A nanobody against a Brocadia response regulator

An arginine projecting from a helix marked the binding site on this target, a two-component response regulator from Brocadia. Beside it lay a hydrophobic patch and a loop carrying more positive charge.

Target sequence: MARILIVGGQGRIRRSLVSILTREGFGVCEETGWDGVLKVCEKAAYDLVMVDLDAKPPEGDKILKRIKRVNGSIEMVAIVSQNRYDAHQMNNDGVYDCLRKPFRQKEVVHLVKKALEKKQLADKVRNMEQIIDI

Starting nanobody: QVQLQESGGGLVQAGGSLRLSCAASGTTLRNLDMGWYRQAPGKEREFVATISSGGSTEYADSVKGRFTISRDNAKNTVYLQMNSLKPEDTAVYYCAVSGWIPGPDLIYVEYWGQGTQVTVSS

Folding the sequences together gives this model.
């Protein structure tokens, strides 16, 4: 079962995303504050983190690079308003893709499944590299 | 085009009161949740109060008993009555509306105002 962490945003969007993705069979948790997000990402075995950048994290968009630094195997999706966070920023931060407001429920499910497919392939490659590394 | 216009901010002495208003145009608020958020300089934006489309309210612990959120769907407006104001209530206050619009596939919408300054002097 894939595990998803949702960080930031209004409580309503977080609770709705939890409901939607739980109905799809994923394990979903939320983090309401920014202070604990790095510890949670470091310690817990999450496959995907969804970060609402409109919630104005204290370090701005740099929070994404910090998450990747503490756990490089996590896939990331950013949740943003339109007209924000272009493709160059996504690539530089290691973000798979963005969910742009307004968005459909079906877009959430599709994007998450695509991100998790990438995560699964990346994990297979890392496991093969570990097997041959003596 | 959806627009939210906040009003009612300003300078007030500690212990005083202010009433914030947020009027919407370009959409009806009847089926959406409405809320107030605030951001002090150098801090995260924080939740203050929400009122659901059904009228249920929720408050941050720091404002319970002092602040009251209400809505007037006929005027497409949400209000925040702020009593017993403290210097720590000083912030830019943002109105927000959000929710899932029904249809063949649900669509999440989220709209924010530009904010109104509230300053509470000691």
């Amino acid at each position: 079962m894939a595990r998803i962490l949702i960080v930031g945003g209004q409580g309503r969007i977080r609770r709705s995303l939890v409901s939607i993705l739980t109905r799809e069979g994923f394990g979903v948790c939320e983090e309401t504050g920014w202070d604990g997000v790095l510890k949670v990402c470091e310690k817990a075995a999450y496959d995907l983190v969804m970060v609402d950048l409109d919630a104005k994290p204290p370090e701005g968009d740099k929070i994404l690079k910090r998450i990747k630094r503490v756990n490089g195997s996590i896939e990331m999706v950013a949740i943003v308003s339109q007209n924000r966070y272009d493709a160059h920023q996504m690539n530089n931060d290691g973000v798979y893709d963005c969910l742009r407001k307004p968005f459909r429920q079906k877009e959430v499910v599709h994007l998450v499944k695509k991100a998790l497919e990438k995560k699964q392939l990346a994990d297979k490659v890392r496991n093969m590299e570990q097997i041959i590394d003596i | 085009q959806v627009q939210l216009q906040e009003s009612g901010g300003g300078l007030v002495q500690a212990g005083g009161s202010l009433r914030l208003s947020c009027a919407a145009s370009g959409t009806t608020l009847r089926n959406l949740d409405m809320g107030w958020y605030r951001q002090a300089p150098g801090k995260e934006r924080e939740f203050v109060a929400t009122i659901s489309s059904g009228g249920s309210t929720e408050y941050a612990d720091s404002v319970k008993g002092r602040f009251t959120i209400s809505r007037d769907n006929a005027k497409n407006t949400v209000y925040l009555q702020m009593n017993s104001l403290k210097p720590e209530d000083t912030a830019v206050y943002y109105c927000a509306v959000s929710g899932w619009i029904p249809g063949p596939d649900l669509i999440y919408v989220e709209y924010w105002g530009q904010g109104t300054q509230v300053t509470v002097s000691s």

All structures, and all effects of mutations on binding, were computed rather than measured. Numbering is sequential along each chain and follows no antibody scheme.

In the starting model, which was the first working design, the binder's Asp33 in CDR1 formed a salt bridge with that arginine, Arg12. In CDR3, Trp100 hydrogen-bonded to target Ser16 and lay against Ile20, Phe103 and Gln105, while Tyr108 covered target Ile13, Lys101 and Phe103. The binder's Glu110 paired with target Lys101, and its framework residue Tyr37 hydrogen-bonded to target Gln10.

1. Put simply, S52R/D105P/L106Y/I107W was predicted to make the binder stick far less tightly. In CDR2, Ser52 had grazed target Arg12, so an arginine there may have met repulsion. In CDR3, proline replaced an aspartate lying against target Arg104 and Lys106, and two bulky aromatics followed it. No reliable pose emerged to distinguish these effects.

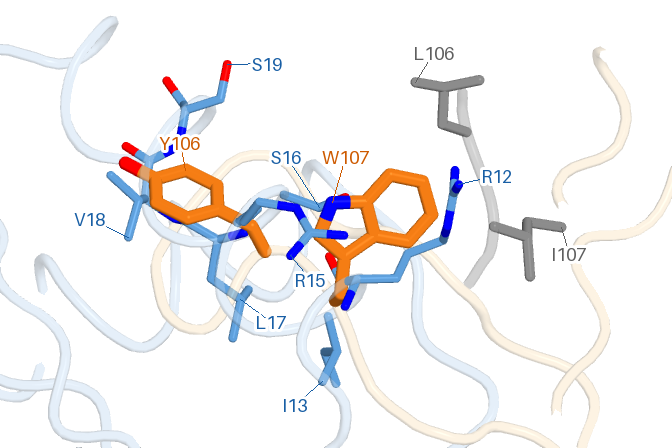
L106Y/I107W overlaid on the earlier pose, with old side chains gray, new ones orange and target residues, including Arg12, Ile13 and Ser16, blue. Only one of the repeated predictions is pictured each time, with dashes for its possible hydrogen bonds; the text counts only contacts that most of the models share.

2. Relative to the working design, W100E/D105Q/I107D/Y108F seemed in the prediction to strongly disfavor complex formation. Trp100 had spread its ring over target Ile20 and Phe103, a nonpolar surface poorly suited to glutamate. That was a plausible cause, but three other CDR3 residues changed too, and the new contacts were uncertain.

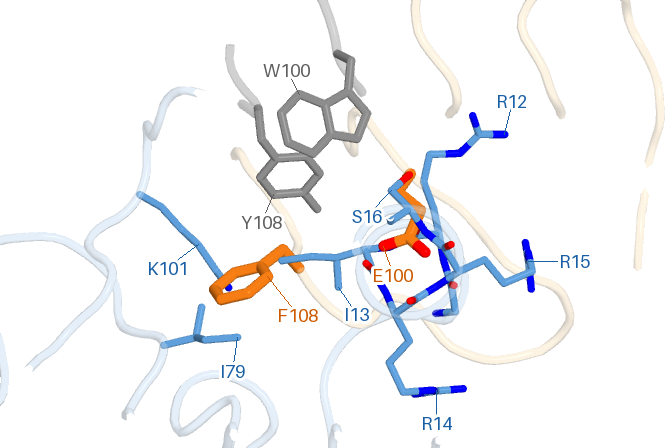
W100E/Y108F placed on the earlier pose, with target Arg12, Ile13, Ser16 and Lys101.

3. As a variant of the working design, P104G was a much weaker predicted binder. Pro104 in CDR3 had made no lasting contact with the target, so contacts did not explain the result. Exchanging rigid proline for flexible glycine may have loosened the loop in this particular sequence.

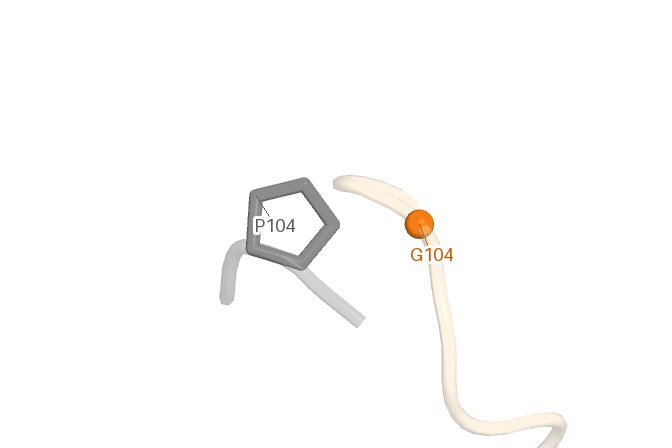
P104G overlaid on the earlier pose, with no target residue near enough to draw.

4. D33A made the binder hold the target far less tightly in the model. Alanine removed the CDR1 carboxylate that had paired with target Arg12, and the complex had no dependable pose. Because the mutation came alone, it suggested that this salt bridge helped anchor the starting design.

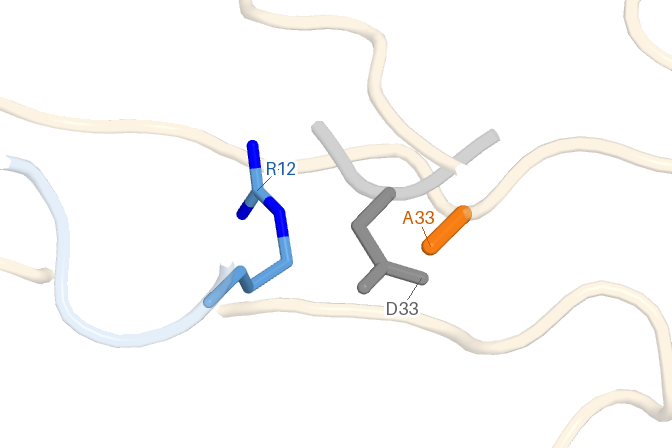
D33A beside target Arg12.

5. Compared with the working design, D33F/D105S/Y108Q/E110D was computed to disfavor the complex heavily. It removed the acid facing target Arg12, the aspartate beside target Arg104 and Lys106, and the ring covering target Ile13. It also shortened the acid that reached target Lys101. Any of these could have mattered, and no clear arrangement replaced the old one.

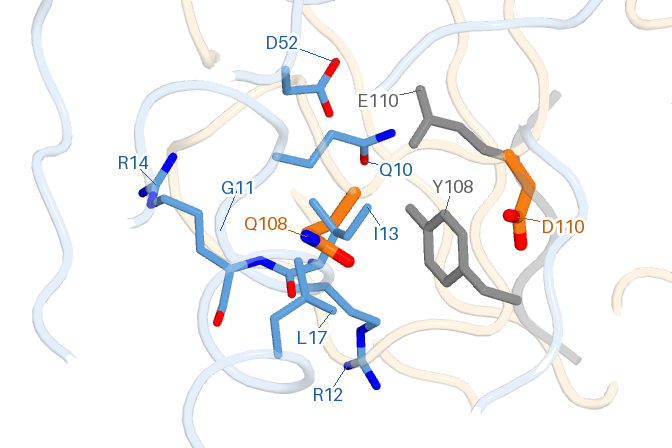
Y108Q/E110D on the earlier pose, with target Gln10, Arg12, Ile13 and Asp52.

6. The variant S98N/L106T/I107Q/E110D was a far weaker binder by prediction and could not be placed reliably. Leu106 had rested against target Gln105, with a hydrogen bond between their backbones. Making it and Ile107 polar may have weakened CDR3 packing, while the shorter Asp110 may have fallen short of target Lys101.

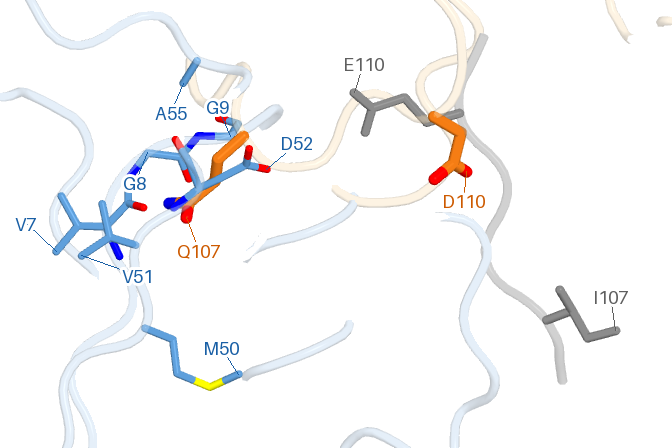
I107Q/E110D on the earlier pose, with target Gly8, Gly9, Asp52 and Ala55.

7. In short, A96L/D105N/L106N/Y108R was expected to loosen binding greatly. Ala96 had only brushed target Gln10, but the other three residues had all packed against the target's stretch from Lys101 to Lys106. The new pose was unresolved, though removing an acid and adding an arginine probably suited that basic stretch poorly.

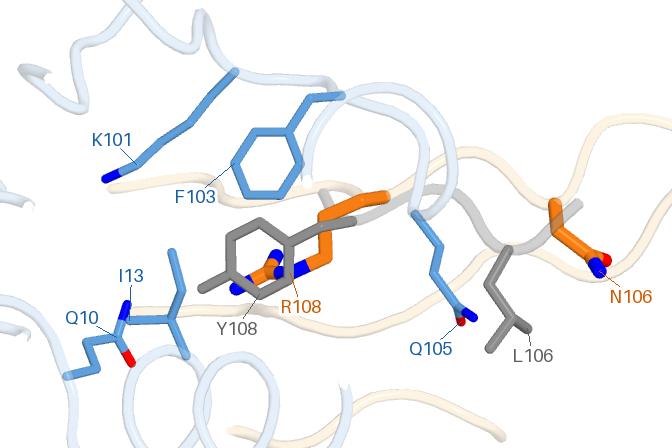
L106N/Y108R on the earlier pose, with target Ile13, Lys101, Phe103 and Gln105.

8. Relative to the working design, D105Q appeared to strongly disfavor the modelled complex. Asp105 had sat against target Arg104 and Lys106, and glutamine gave no trustworthy pose. Glutamine is polar but longer and uncharged, so this single mutation suggested that a short acid suited those two positive neighbors.

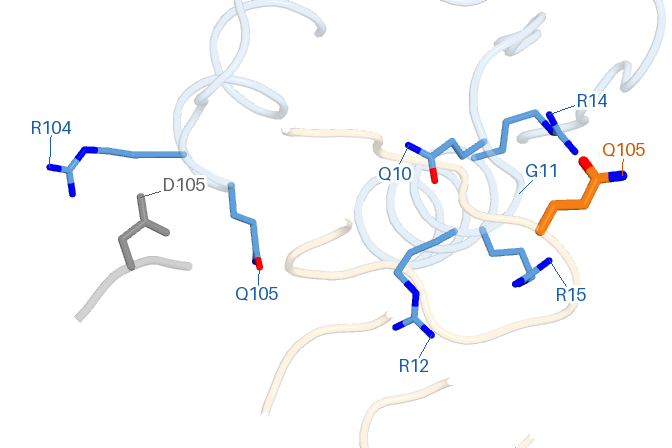
D105Q on the earlier pose, with target Gln10, Arg12, Arg104 and Gln105.

9. As a variant, D33I/D105E/L106Y/I107D was predicted to be a much poorer binder, with no settled pose. Glutamate preserved the charge at binder position 105, but isoleucine could not keep the salt bridge to target Arg12. With two more CDR3 residues changed, this was no clean test of whether glutamate could replace aspartate.

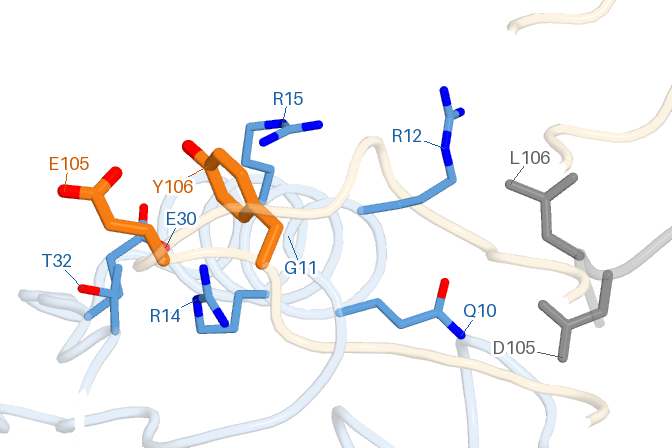
D105E/L106Y on the earlier pose, with target Gln10, Arg12, Arg14 and Arg15.

10. Put simply, S52E left the binder sticking about as before in the prediction. Where serine had scarcely reached target Arg12, glutamate formed a salt bridge from CDR2. The cost of stripping water from the charges may have offset their attraction, and that arginine already had a partner in the binder's Asp33. The mutation was not kept.

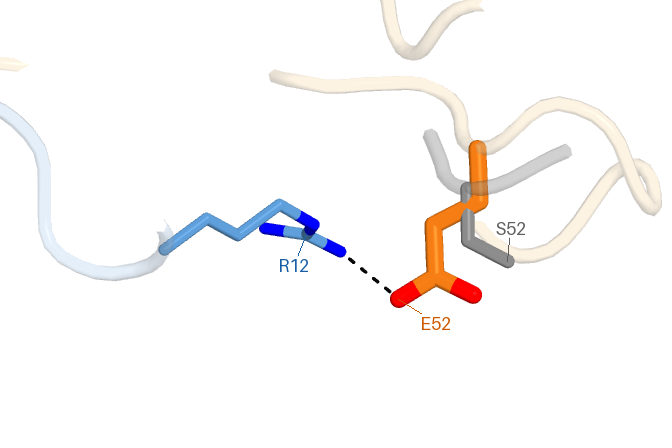
S52E beside target Arg12.

11. Against the working design, S98D/D105G/I107T/Y108F was computed to make complex formation far less favorable. Phenylalanine retained the ring at binder position 108, but glycine removed the acid beside target Arg104 and Lys106, and Asp98 introduced charge near the hydrophobic patch. Without a reliable pose, both remained only possible causes.

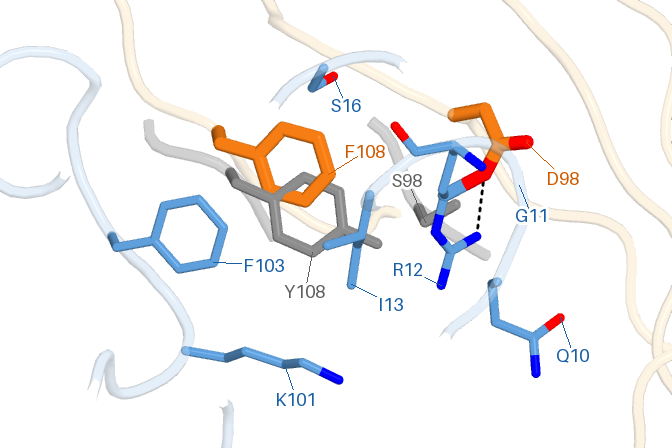
S98D/Y108F with target Gln10, Arg12, Ile13, Lys101 and Phe103.

12. The variant D105L was a much weaker binder in the model and had no well-defined pose. Leucine branches much as aspartate does but offers no charge to target Arg104 and Lys106. Together with D105Q, this implied that neither polarity nor bulk alone could stand in for the aspartate.

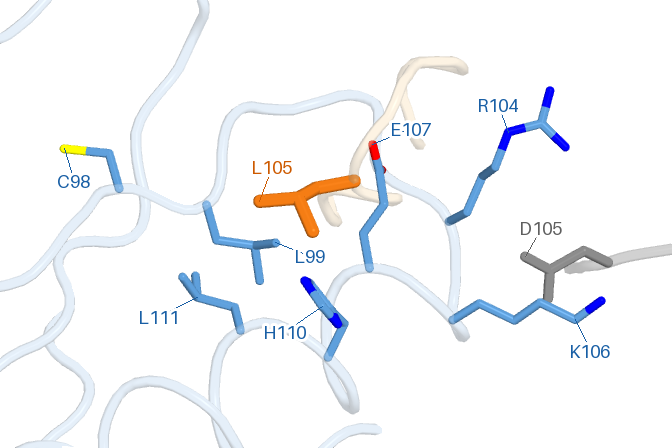
D105L on the earlier pose, with target Arg104, Lys106 and Glu107.

13. S98V/G99D/Y108D/V109F was predicted to make the binder grip far less tightly. Ser98, Gly99 and Val109 had made only glancing contacts, whereas Tyr108 had packed on target Ile13, Lys101 and Phe103. Exchanging that ring for a small acid was a likely cost, although the other mutations could have distorted CDR3, and the new contacts were unresolved.

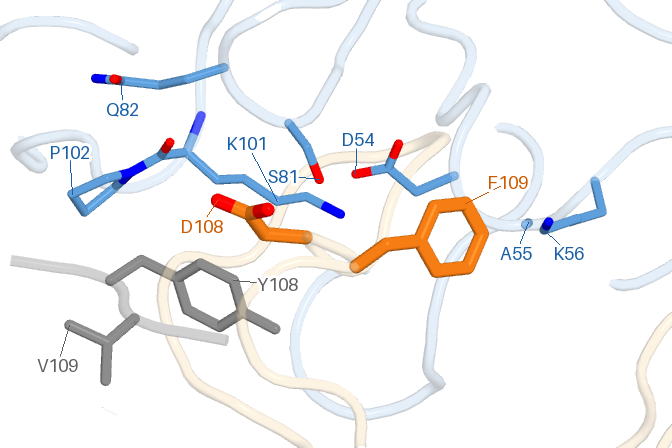
Y108D/V109F on the earlier pose, with target Asp54, Lys56, Lys101 and Pro102.

14. Relative to the working design, S98F seemed to favor complex formation in the prediction. The small CDR3 serine had only skimmed target Gln10 and Arg12, while phenylalanine packed against Gln10 and Ile13. The ring probably filled unused space and extended the nonpolar contact that the binder's Tyr108 made with the same isoleucine. This variant became the working design.

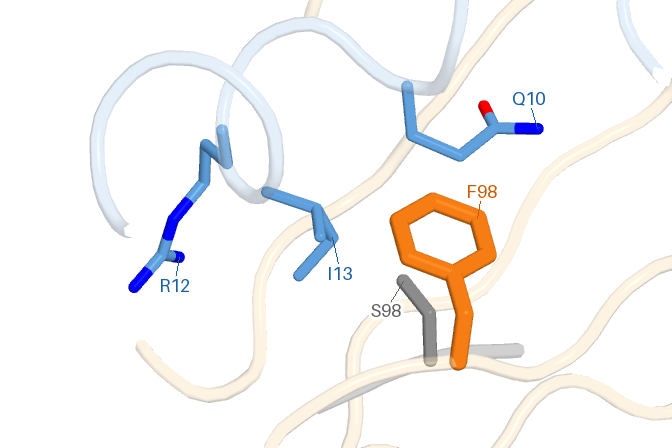
S98F with target Gln10, Arg12 and Ile13.

15. As a variant of the new working design, N31I/M34A/P104G/L106P was a stronger predicted binder, and all four mutations were carried forward. Neither CDR1 position, 31 or 34, had steady target contact before or after. Pro106 kept leucine's packing and backbone hydrogen bond with target Gln105, and Gly104 lightly touched target Lys106. The binder's Asp105 gained a hydrogen bond to the backbone of that lysine, while its framework Arg45 lost one to the backbone of target Asp54. P104G alone had been very costly in the starting design, so its effect apparently depended on context. Pro106 may have restored stiffness to the loop, but no single mutation could be credited.

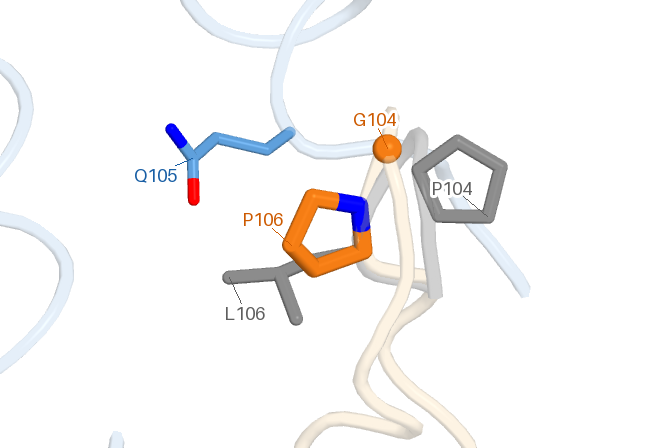
P104G/L106P with target Gln105.

16. In plain terms, L32Y/F98S/D105G/I107V made the modelled binder stick much less tightly, leaving no credible pose. Leu32 in CDR1 had lacked steady contact, but the other mutations removed the ring against target Gln10 and Ile13, deleted the side chain bonded to target Lys106, and trimmed Ile107, which by then lay against target Arg104. These losses may have added up.

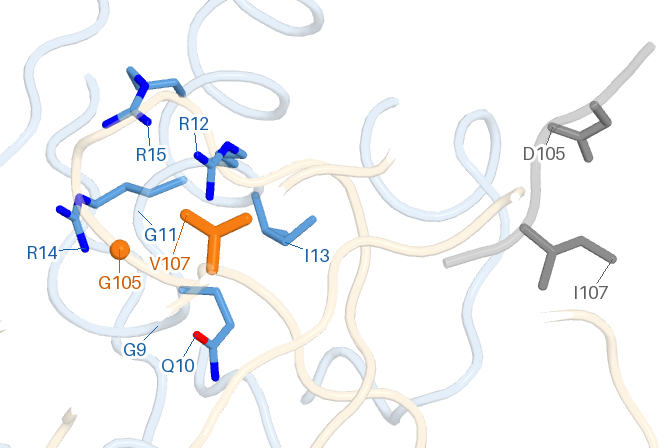
D105G/I107V on the earlier pose, with target Gln10, Arg12 and Ile13.

17. Relative to the working design, D33Q/I51W/P106A/Y108P was predicted to disfavor the complex severely. Asp33 by then made only slight contact with target Arg12, Ile51 in CDR2 made no steady contact, and Pro106 rested on target Gln105. Proline at binder position 108 lacked both the aromatic ring and the amide hydrogen, so it may have disrupted packing and backbone pairing with target Phe103. No firm pose was available to confirm this.

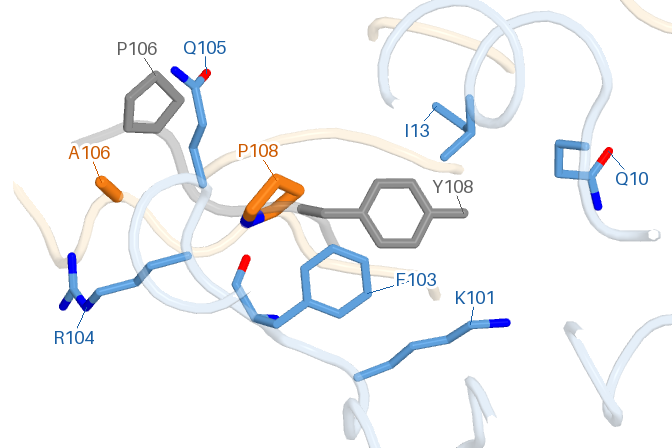
P106A/Y108P on the earlier pose, with target Ile13, Lys101, Phe103 and Gln105.

The best design overall was variant 15, which carried N31I/M34A/S98F/P104G/L106P. It was predicted to bind far better than the start, with moderate confidence in its modelled interface.

Final sequence: QVQLQESGGGLVQAGGSLRLSCAASGTTLRILDAGWYRQAPGKEREFVATISSGGSTEYADSVKGRFTISRDNAKNTVYLQMNSLKPEDTAVYYCAVFGWIPGGDPIYVEYWGQGTQVTVSS

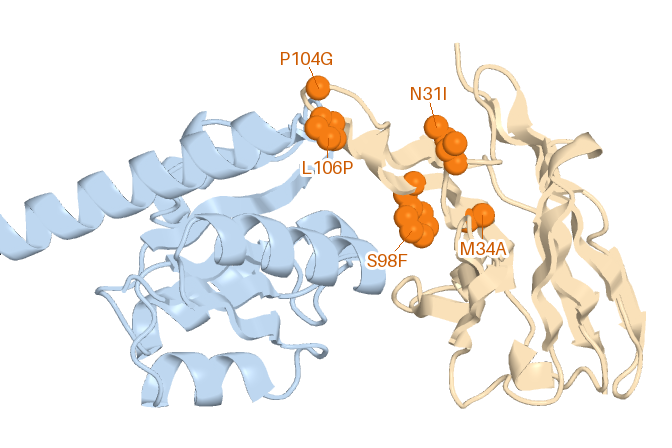
The whole final complex, with the target pale blue, the binder pale orange and side chains that differ from the start as orange spheres.

The predictions favored a binder whose CDR3 laid aromatic rings over the target's Ile13, Ile20 and Phe103. Of these rings, Phe98 had the clearest support because it was introduced alone. Trp100 and Tyr108 were supported by their contacts, but were only ever replaced alongside other residues. Binder positions 106 and 108 also paired backbone to backbone with target Gln105 and Phe103, and either leucine or proline served at 106. At binder position 105, facing target Arg104 and Lys106, the models favored aspartate, and every variant that replaced it fared far worse.

Around this core, the models placed polar partners: the binder's Tyr37 for target Gln10, Glu110 for target Lys101 and, in the final design, Glu58 for target Arg15. The binder's Asp33 mattered at the start, although in the final model target Arg12 was held mainly by Thr50 and Ser52 of CDR2. An extra salt bridge to that arginine brought no predicted gain in the starting design. The predictions argued against removing the binder's Asp33 or Asp105 and, less directly, against exchanging its aromatic rings for charged or small side chains or disturbing the backbone pairing of CDR3.